Interviewer: The target is the CarD-like/TRCF RNAP-interacting domain-containing protein from candidate division MSBL1.

Target sequence: MEIRGSVVISSEKPAARVYSFDLKFTGGKRTRFYRKLSGYSSKTIKEDKEGRKKVYQNTYPGILTPIPHVHLGRSVIAVPQKAAKKLDSFFEDPRWTPRELHSFDAILPSNQRLKAMNSTLDRIELTSSRTLREELNSLLATLSGGKIDREDLARIRKVLRAARRLMEMDWSENREFSKSFRERLAPLKKCLD

Starting minibinder: MKSFSSKGGSPLYVPIIEPPSEDEDPKEVIENLKKLAKEIEKELKKLKKEGTSESEDAYRYLYNVLIFVKKLIREGKPYNVIVKKKN

A model of the two together, with the target as the first chain:
């Protein structure tokens, strides 16, 4: 079989592990499984005396929240090989282990793998109001203003820890995500010298 | 839990999974998945007859790929899937 479409795959090892699972249950158990897998958000709507509605949103992470991934179907996910141990352990937990689990190594397009890395920057929440990307951008803006205090140093350490964990799962072609991301992180790393 | 995949140095079968191009008809992509599933079933029969340790590993791997392909068909997910045999 020859390659179709625009995919050009060299002799690269399969970068992805695909998990196909069948739960065979419904209702609350199914809801609990997906909440633990993918996380969930809840909304609180508050109405003032004038009848104006304000929406508050809370996000509760799942195991996939900090892991780059692609959904190939309702019950099919692809993750970096580096994350496979975490997924294996999750699926083996008797509280929500699926009835069937089938997994295999696969090749995904480099643009999907890169997009998954970037999407994870927007899913990881470091504060109640800011994602990893937003906190990184905020700290870089603060640094351009010239003053970094003790609280900013703690924020920088938190960003760098989250960034390191994300880069450990980098499945982009030739680790292009990490190469670019390290350049963005460099000013923050210098603050900790 | 019924789960398995073997991982040696390089797997014998390597699935390549990609979304359809803008010009592809999703119904045609699903029909191609049905054809692929039939080809995989034929290959599984051949592997089962060989009876070696390598063919058993290849069987389990390819069976998991078959389950995935059937799920794409059932859910109407028009991904292109190409299964390359190494060698």
């Amino acid at each position: 079989m020859e390659i179709r479409g625009s995919v050009v795959i060299s002799s690269e090892k399969p970068a992805a592990r695909v998990y196909s699972f069948d739960l065979k249950f419904t209702g609350g158990k199914r809801t609990r499984f997906y909440r633990k897998l993918s996380g969930y958000s809840s909304k609180t709507i508050k109405e003032d005396k004038e009848g104006r509605k304000k929406v508050y949103q809370n996000t509760y992470p799942g195991i996939l929240t900090p892991i780059p991934h692609v959904h190939l179907g309702r019950s099919v996910i692809a993750v970096p090989q580096k994350a496979a141990k975490k997924l294996d352990s999750f699926f083996e937990d008797p509280r929500w282990t699926p009835r069937e689990l089938h997994s295999f190594d696969a090749i995904l397009p480099s643009n999907q793998r890169l997009k998954a890395m970037n999407s994870t920057l927007d899913r990881i929440e470091l504060t109640s109001s800011r994602t990893l990307r937003e906190e990184l951008n905020s700290l870089l803006a603060t640094l351009s203003g010239g003053k970094i205090d003790r609280e900013d140093l703690a924020r920088i350490r938190k960003v760098l820890r989250a960034a390191r964990r994300l880069m450990e799962m980098d499945w982009s072609e030739n680790r292009e995500f990490s190469k670019s991301f390290r350049e963005r992180l460099a000013p923050l790393k210098k603050c900790l010298d | 839990m019924k789960s398995f995949s073997s991982k040696g140095g390089s797997p014998l079968y390597v699935p390549i999974i990609e979304p359809p191009s803008e010009d592809e008809d999703p119904k045609e992509v699903i029909e191609n998945l049905k054809k692929l599933a039939k080809e995989i079933e034929k290959e599984l029969k051949k592997l089962k007859k060989e009876g070696t340790s390598e063919s058993e590993d290849a069987y389990r791997y390819l069976y998991n790929v078959l389950i995935f392909v059937k799920k794409l068909i059932r859910e109407g997910k028009p991904y292109n899937v190409i299964v390359k045999k190494k060698n």

Designer: Every structure here is modelled, and each effect on binding comes from a calculated interface score rather than an experiment.

Interviewer: What happens with binder substitutions K7N, I16M and F68K?

Designer: K7 grazes target D105, I16 rests on target I107, and F68 covers target L72, V76 and F104. The candidate is a far poorer predicted binder, with no reliable placement on the target. Putting a charge into F68's hydrophobic patch is a plausible cause, though the substitutions aren't separated.

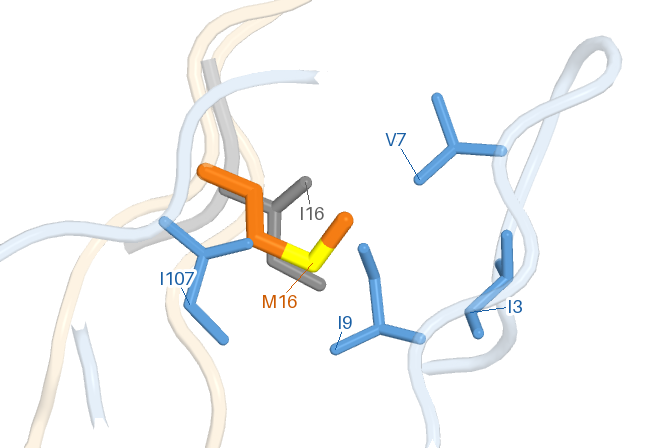
I16M overlaid on the earlier design's pose near target I3, V7, I9 and I107, with the old side chain gray, the new orange and target residues blue. In every panel, a dashed line is a polar contact in that particular model; some don't hold up in repeat predictions, and the text doesn't count them.

Interviewer: And P15K alone?

Designer: This strand proline lies against target F104 and A106 and shares a backbone hydrogen bond with target I107. Lysine is predicted to be very harmful. It only brushes I107, so a long, charged side chain probably disrupts the strand pairing.

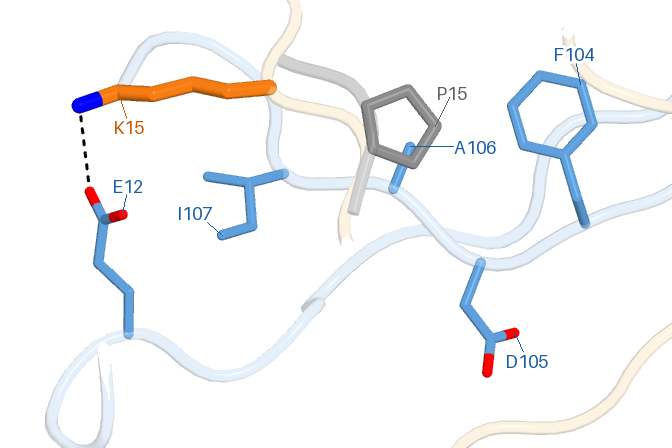
P15K beside target F104, D105, A106 and I107.

Interviewer: What about P19L, V65L and F68M?

Designer: Loop residue P19 meets target Q112, while helix residues V65 and F68 share target F104. The combination is inferior by the score. Both leucines keep those partners, but M68 misses target L72, suggesting that methionine fills the patch less well than a ring.

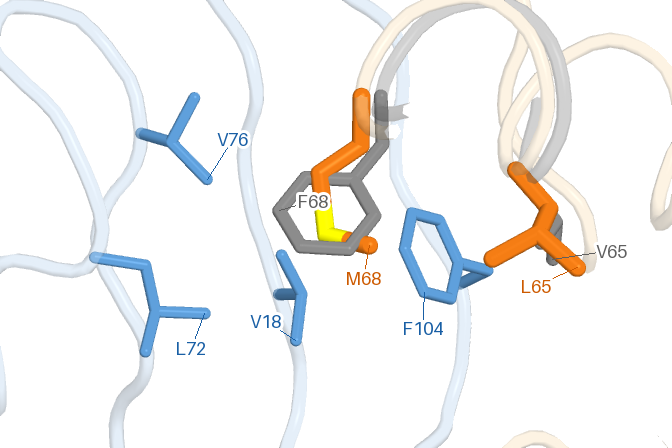
F68M and V65L with target V18, L72, V76 and F104.

Interviewer: How does E75Q fare?

Designer: E75, on the same helix, leans on target R74 and hydrogen-bonds to its backbone. Glutamine is predicted to be helpful and joins the baseline. Both contacts persist, and binder K71 loses a hydrogen bond to target S75, so contacts don't explain the gain. Perhaps a neutral amide is cheaper to shield from water than a carboxylate.

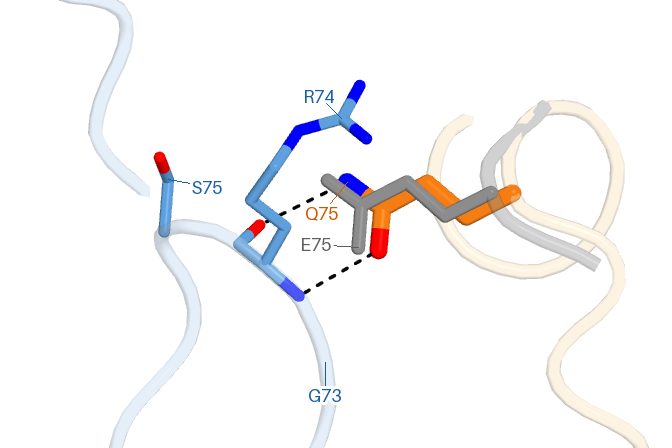
E75Q near target G73, R74 and S75.

Interviewer: Suppose we add F4Y, G76A and Y79W.

Designer: F4 touches target H102 and pairs its backbone with target L101 and S103. In a loop, G76 has no lasting partner and Y79 touches target L72. The set is predicted to be harmless but isn't kept. Y4 preserves its contacts and W79 adds a hydrogen bond to L72's backbone, without evident net benefit.

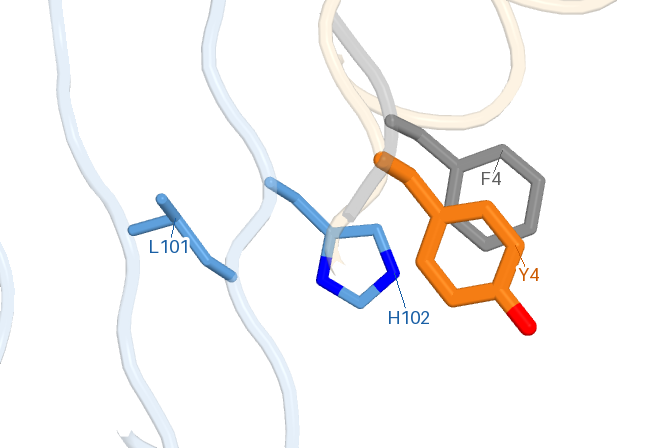
F4Y beside target L101 and H102.

Interviewer: What does I40T do?

Designer: I40, in the first helix, makes no consistent target contact. Threonine is predicted to be tolerated, and the baseline stays. It finds no partner either, probably because this position lies outside the interface.

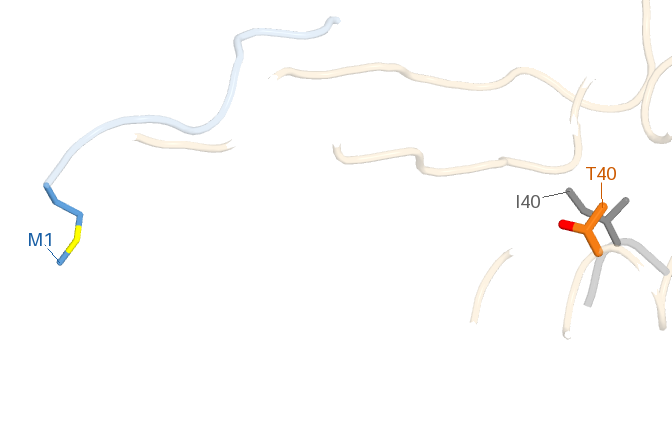
I40T with target M1.

Interviewer: And I67D?

Designer: I67 sits against target H102, and replacing it gives a poorer predicted binder. Aspartate still reaches the histidine but comes close to target E100, where the two negative charges likely repel.

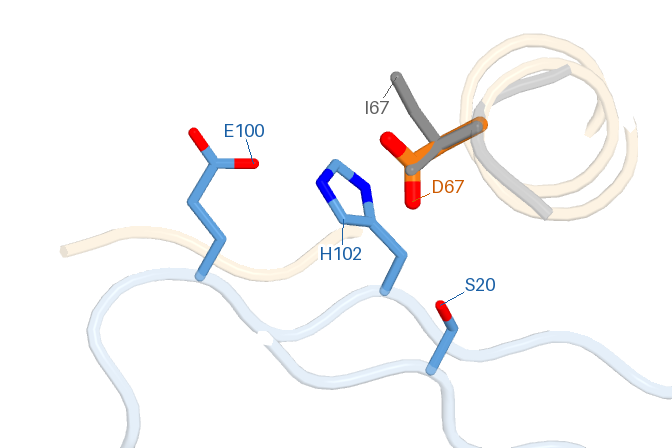
I67D among target S20, E100 and H102.

Interviewer: Take I16V, V65Y and Q75Y together.

Designer: I16 contacts target I107, V65 target F104, and Q75 target R74. These substitutions are predicted to be severely damaging. All retain their neighbors, but Y75 lacks the hydrogen bond to R74's backbone, and binder K71 and K77 slip off target V76 and G73. The two bulky rings may displace the helix.

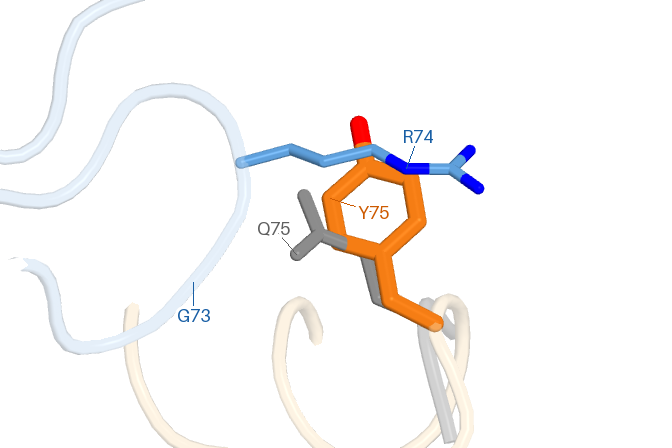
Q75Y next to target G73 and R74.

Interviewer: What of I16A, E18N and I82V?

Designer: These strand residues touch target I107, P109 and E2, respectively. The candidate is level with the baseline by the score and is set aside. A16 and N18 lose their contacts and V82 only skims target V7 and V8, so the original side chains seem to contribute little.

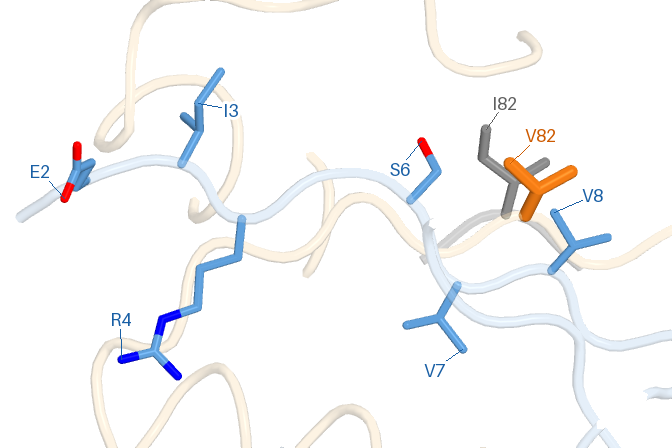
I82V near target E2, I3, R4, V7 and V8.

Interviewer: Does M1N matter?

Designer: The terminal methionine lies along target T97, P98 and R99. Its replacement is predicted to be harmless, leaving the baseline unchanged. Asparagine loses those contacts and nearby backbone hydrogen bonds disappear, suggesting that this tip is dispensable.

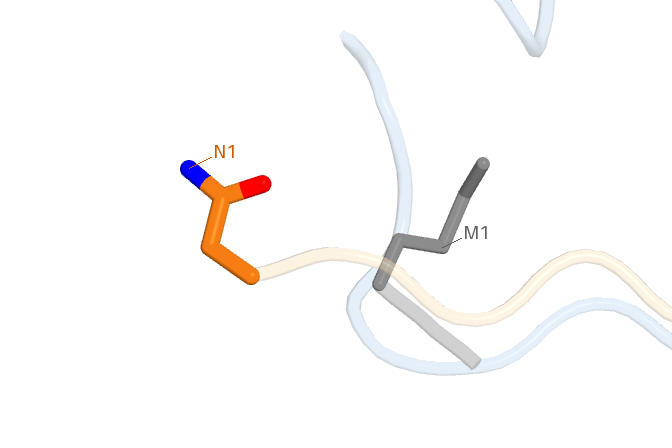
M1N with the old binder overlaid on the new pose and no target residue near enough to draw.

Interviewer: How about F4M?

Designer: F4 has its contact with target H102 and its backbone bonds to target L101 and S103. Methionine is predicted to be tolerated, though it isn't adopted. Only the L101 bond remains, so the ring appears optional.

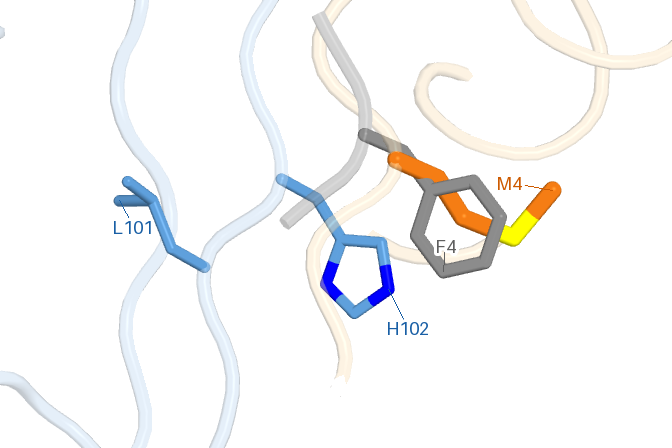
F4M alongside target L101 and H102.

Interviewer: And K71D?

Designer: From the helix, K71 hydrogen-bonds to target S20 and the backbone of target F21, and lies across target V76. Aspartate is far inferior by the score. It keeps only the S20 bond. It is probably too short for the rest, and its charge ill suits target D22, the lysine's salt-bridge partner in the starting model.

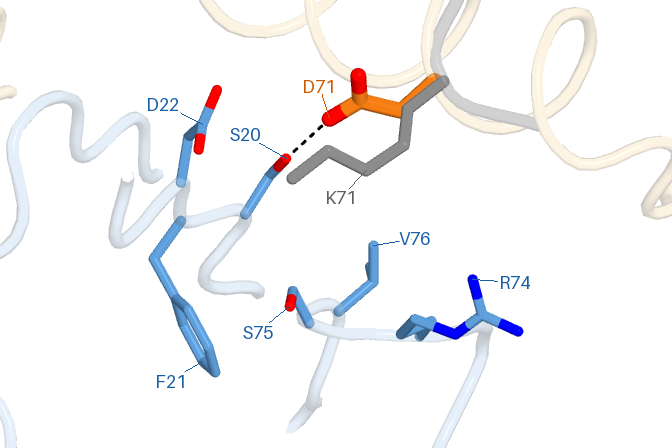
K71D among target S20, F21, D22 and V76.

Interviewer: What comes of F4S, I17Y and Q75W?

Designer: F4 pairs with the target strand and Q75 bonds to target R74. I17 nestles against target L72 and L108, with a backbone bond to target I107. This is a much poorer predicted binder. Y17 holds its contacts, but S4 loses its pairing and W75 leaves R74 for target G73 and V76. Crowding by the larger rings could be responsible.

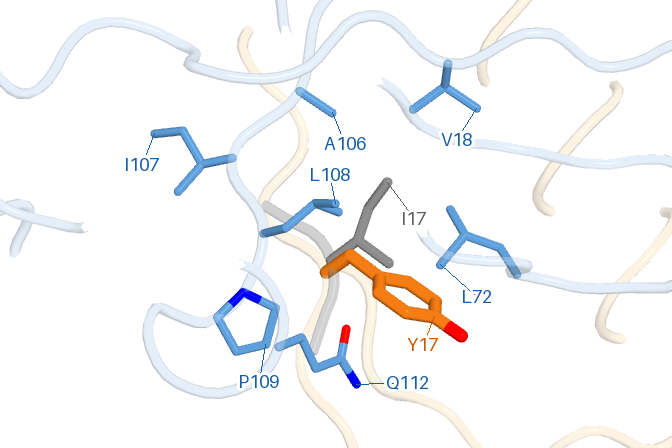
I17Y with target L72, A106, I107 and L108.

Interviewer: Consider F68L, Q75E and K77R.

Designer: F68 spans target L72, V76 and F104, Q75 holds target R74, and K77 touches target G73. The trio is predicted to be harmful. L68 no longer reaches L72, R77 brings positive charge near R74, and E75 undoes the earlier gain despite unchanged contacts. Any of these could contribute.

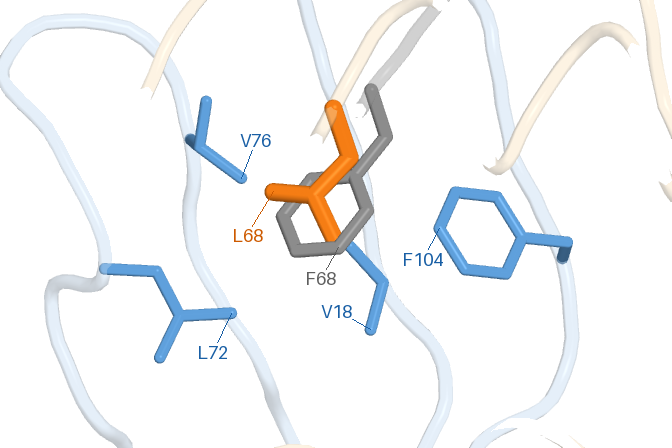
F68L facing target V18, L72, V76 and F104.

Interviewer: What about K84E?

Designer: K84, on the third strand, just grazes target S6, V7 and I9. The charge reversal is predicted to be harmless and isn't carried forward. Glutamate's contact with target V7 and V8 is equally faint, so charge probably matters little here.

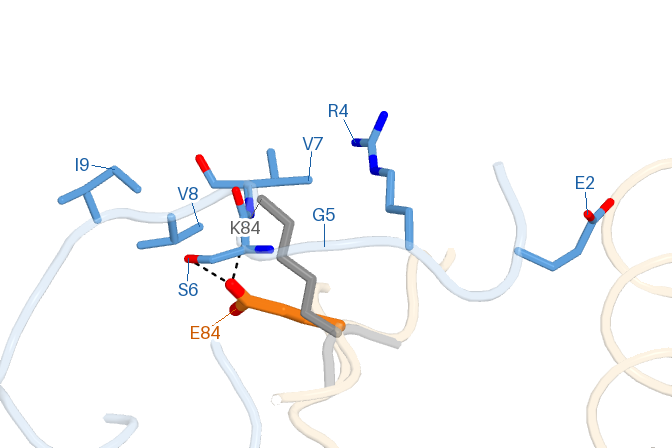
K84E near target S6, V7, V8 and I9.

Interviewer: And K2R?

Designer: K2 makes backbone hydrogen bonds with target R99 and L101. By the score, arginine is neither superior nor inferior, so lysine stays. The new residue merely brushes L101, again suggesting that the binder's tip adds little.

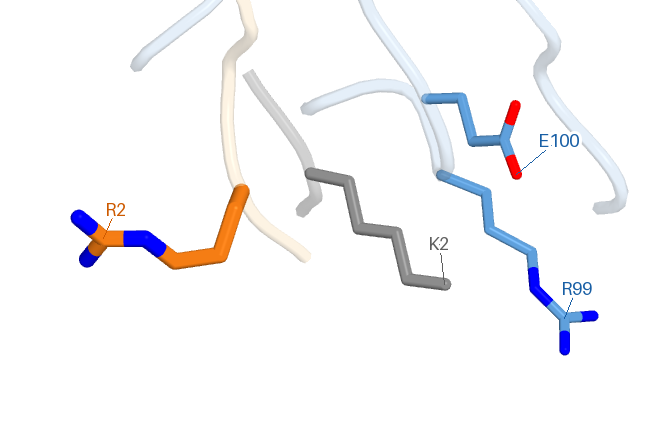
K2R beside target R99 and E100.

Interviewer: How do P15A, K77Q and Y79W fare?

Designer: P15 touches target F104 and A106 and bonds to target I107, while K77 meets target G73 and Y79 target L72. The combination is predicted to be advantageous and becomes the baseline. A15 gives up the side-chain contacts but, unlike lysine, keeps the backbone bond. Q77 stays on G73, removing a positive charge near target R74. W79 adds target V70 and a hydrogen bond to L72's backbone. No single substitution can take the credit, and Y79W appeared earlier in a neutral set.

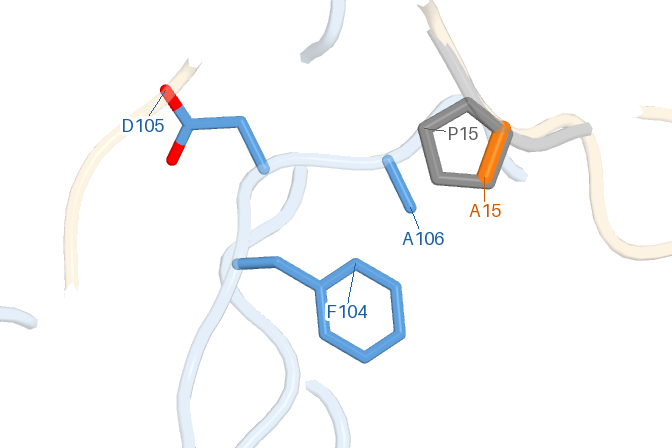
P15A next to target F104, D105 and A106.

Interviewer: What does I82Y do?

Designer: I82 now scarcely reaches target E2. Tyrosine is predicted to be tolerated and isn't kept. It rests against target R4 and hydrogen-bonds to it, but this edge may be too exposed for that to count.

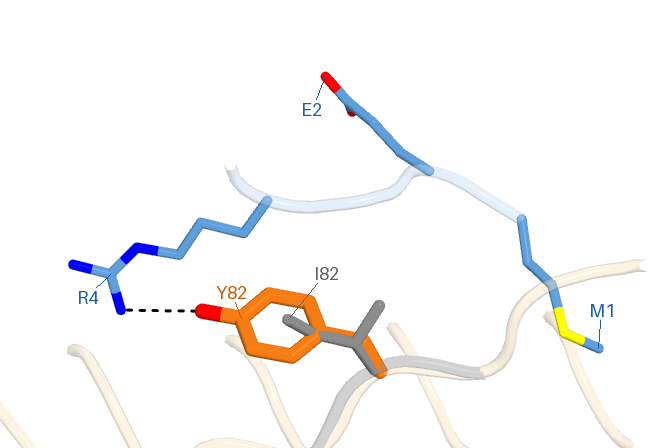
I82Y with target M1, E2 and R4.

Interviewer: Which design is best overall?

Designer: The one carrying P15A, E75Q, K77Q and Y79W. It is a far better predicted binder than the start, with a confidently modelled interface.

Final sequence: MKSFSSKGGSPLYVAIIEPPSEDEDPKEVIENLKKLAKEIEKELKKLKKEGTSESEDAYRYLYNVLIFVKKLIRQGQPWNVIVKKKN

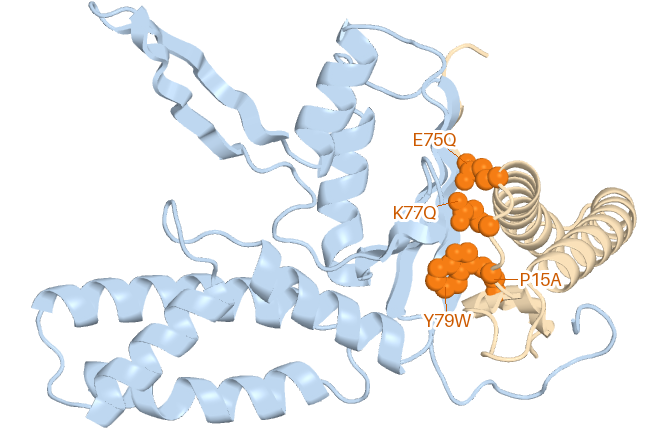
The final complex, with the target pale blue, the binder pale orange and side chains that differ from the start as orange spheres.

Interviewer: So what does this target want?

Designer: The predictions favor a binder strand paired with target I107 through positions 15 and 17, with a compact residue at 15 and isoleucine at 17. Beside it, they favor a helix covering the hydrophobic patch of target L72, V76 and F104, with phenylalanine at 68 and valine at 65, although those choices and I17 are varied only in combinations.

Around that patch, they favor a nonpolar residue at 67 against target H102, lysine at 71 reaching target S20, F21 and D22, and glutamine at 75 bonding to target R74's backbone. Neutral Q77 and aromatic W79 help as a set with A15. Binder positions 1, 2, 4, 40, 82 and 84 look permissive. The predictions disfavor lysine at 15, aspartate at 67 or 71 and, less certainly, bulky rings at 75 or anything at 68 that lets go of target L72.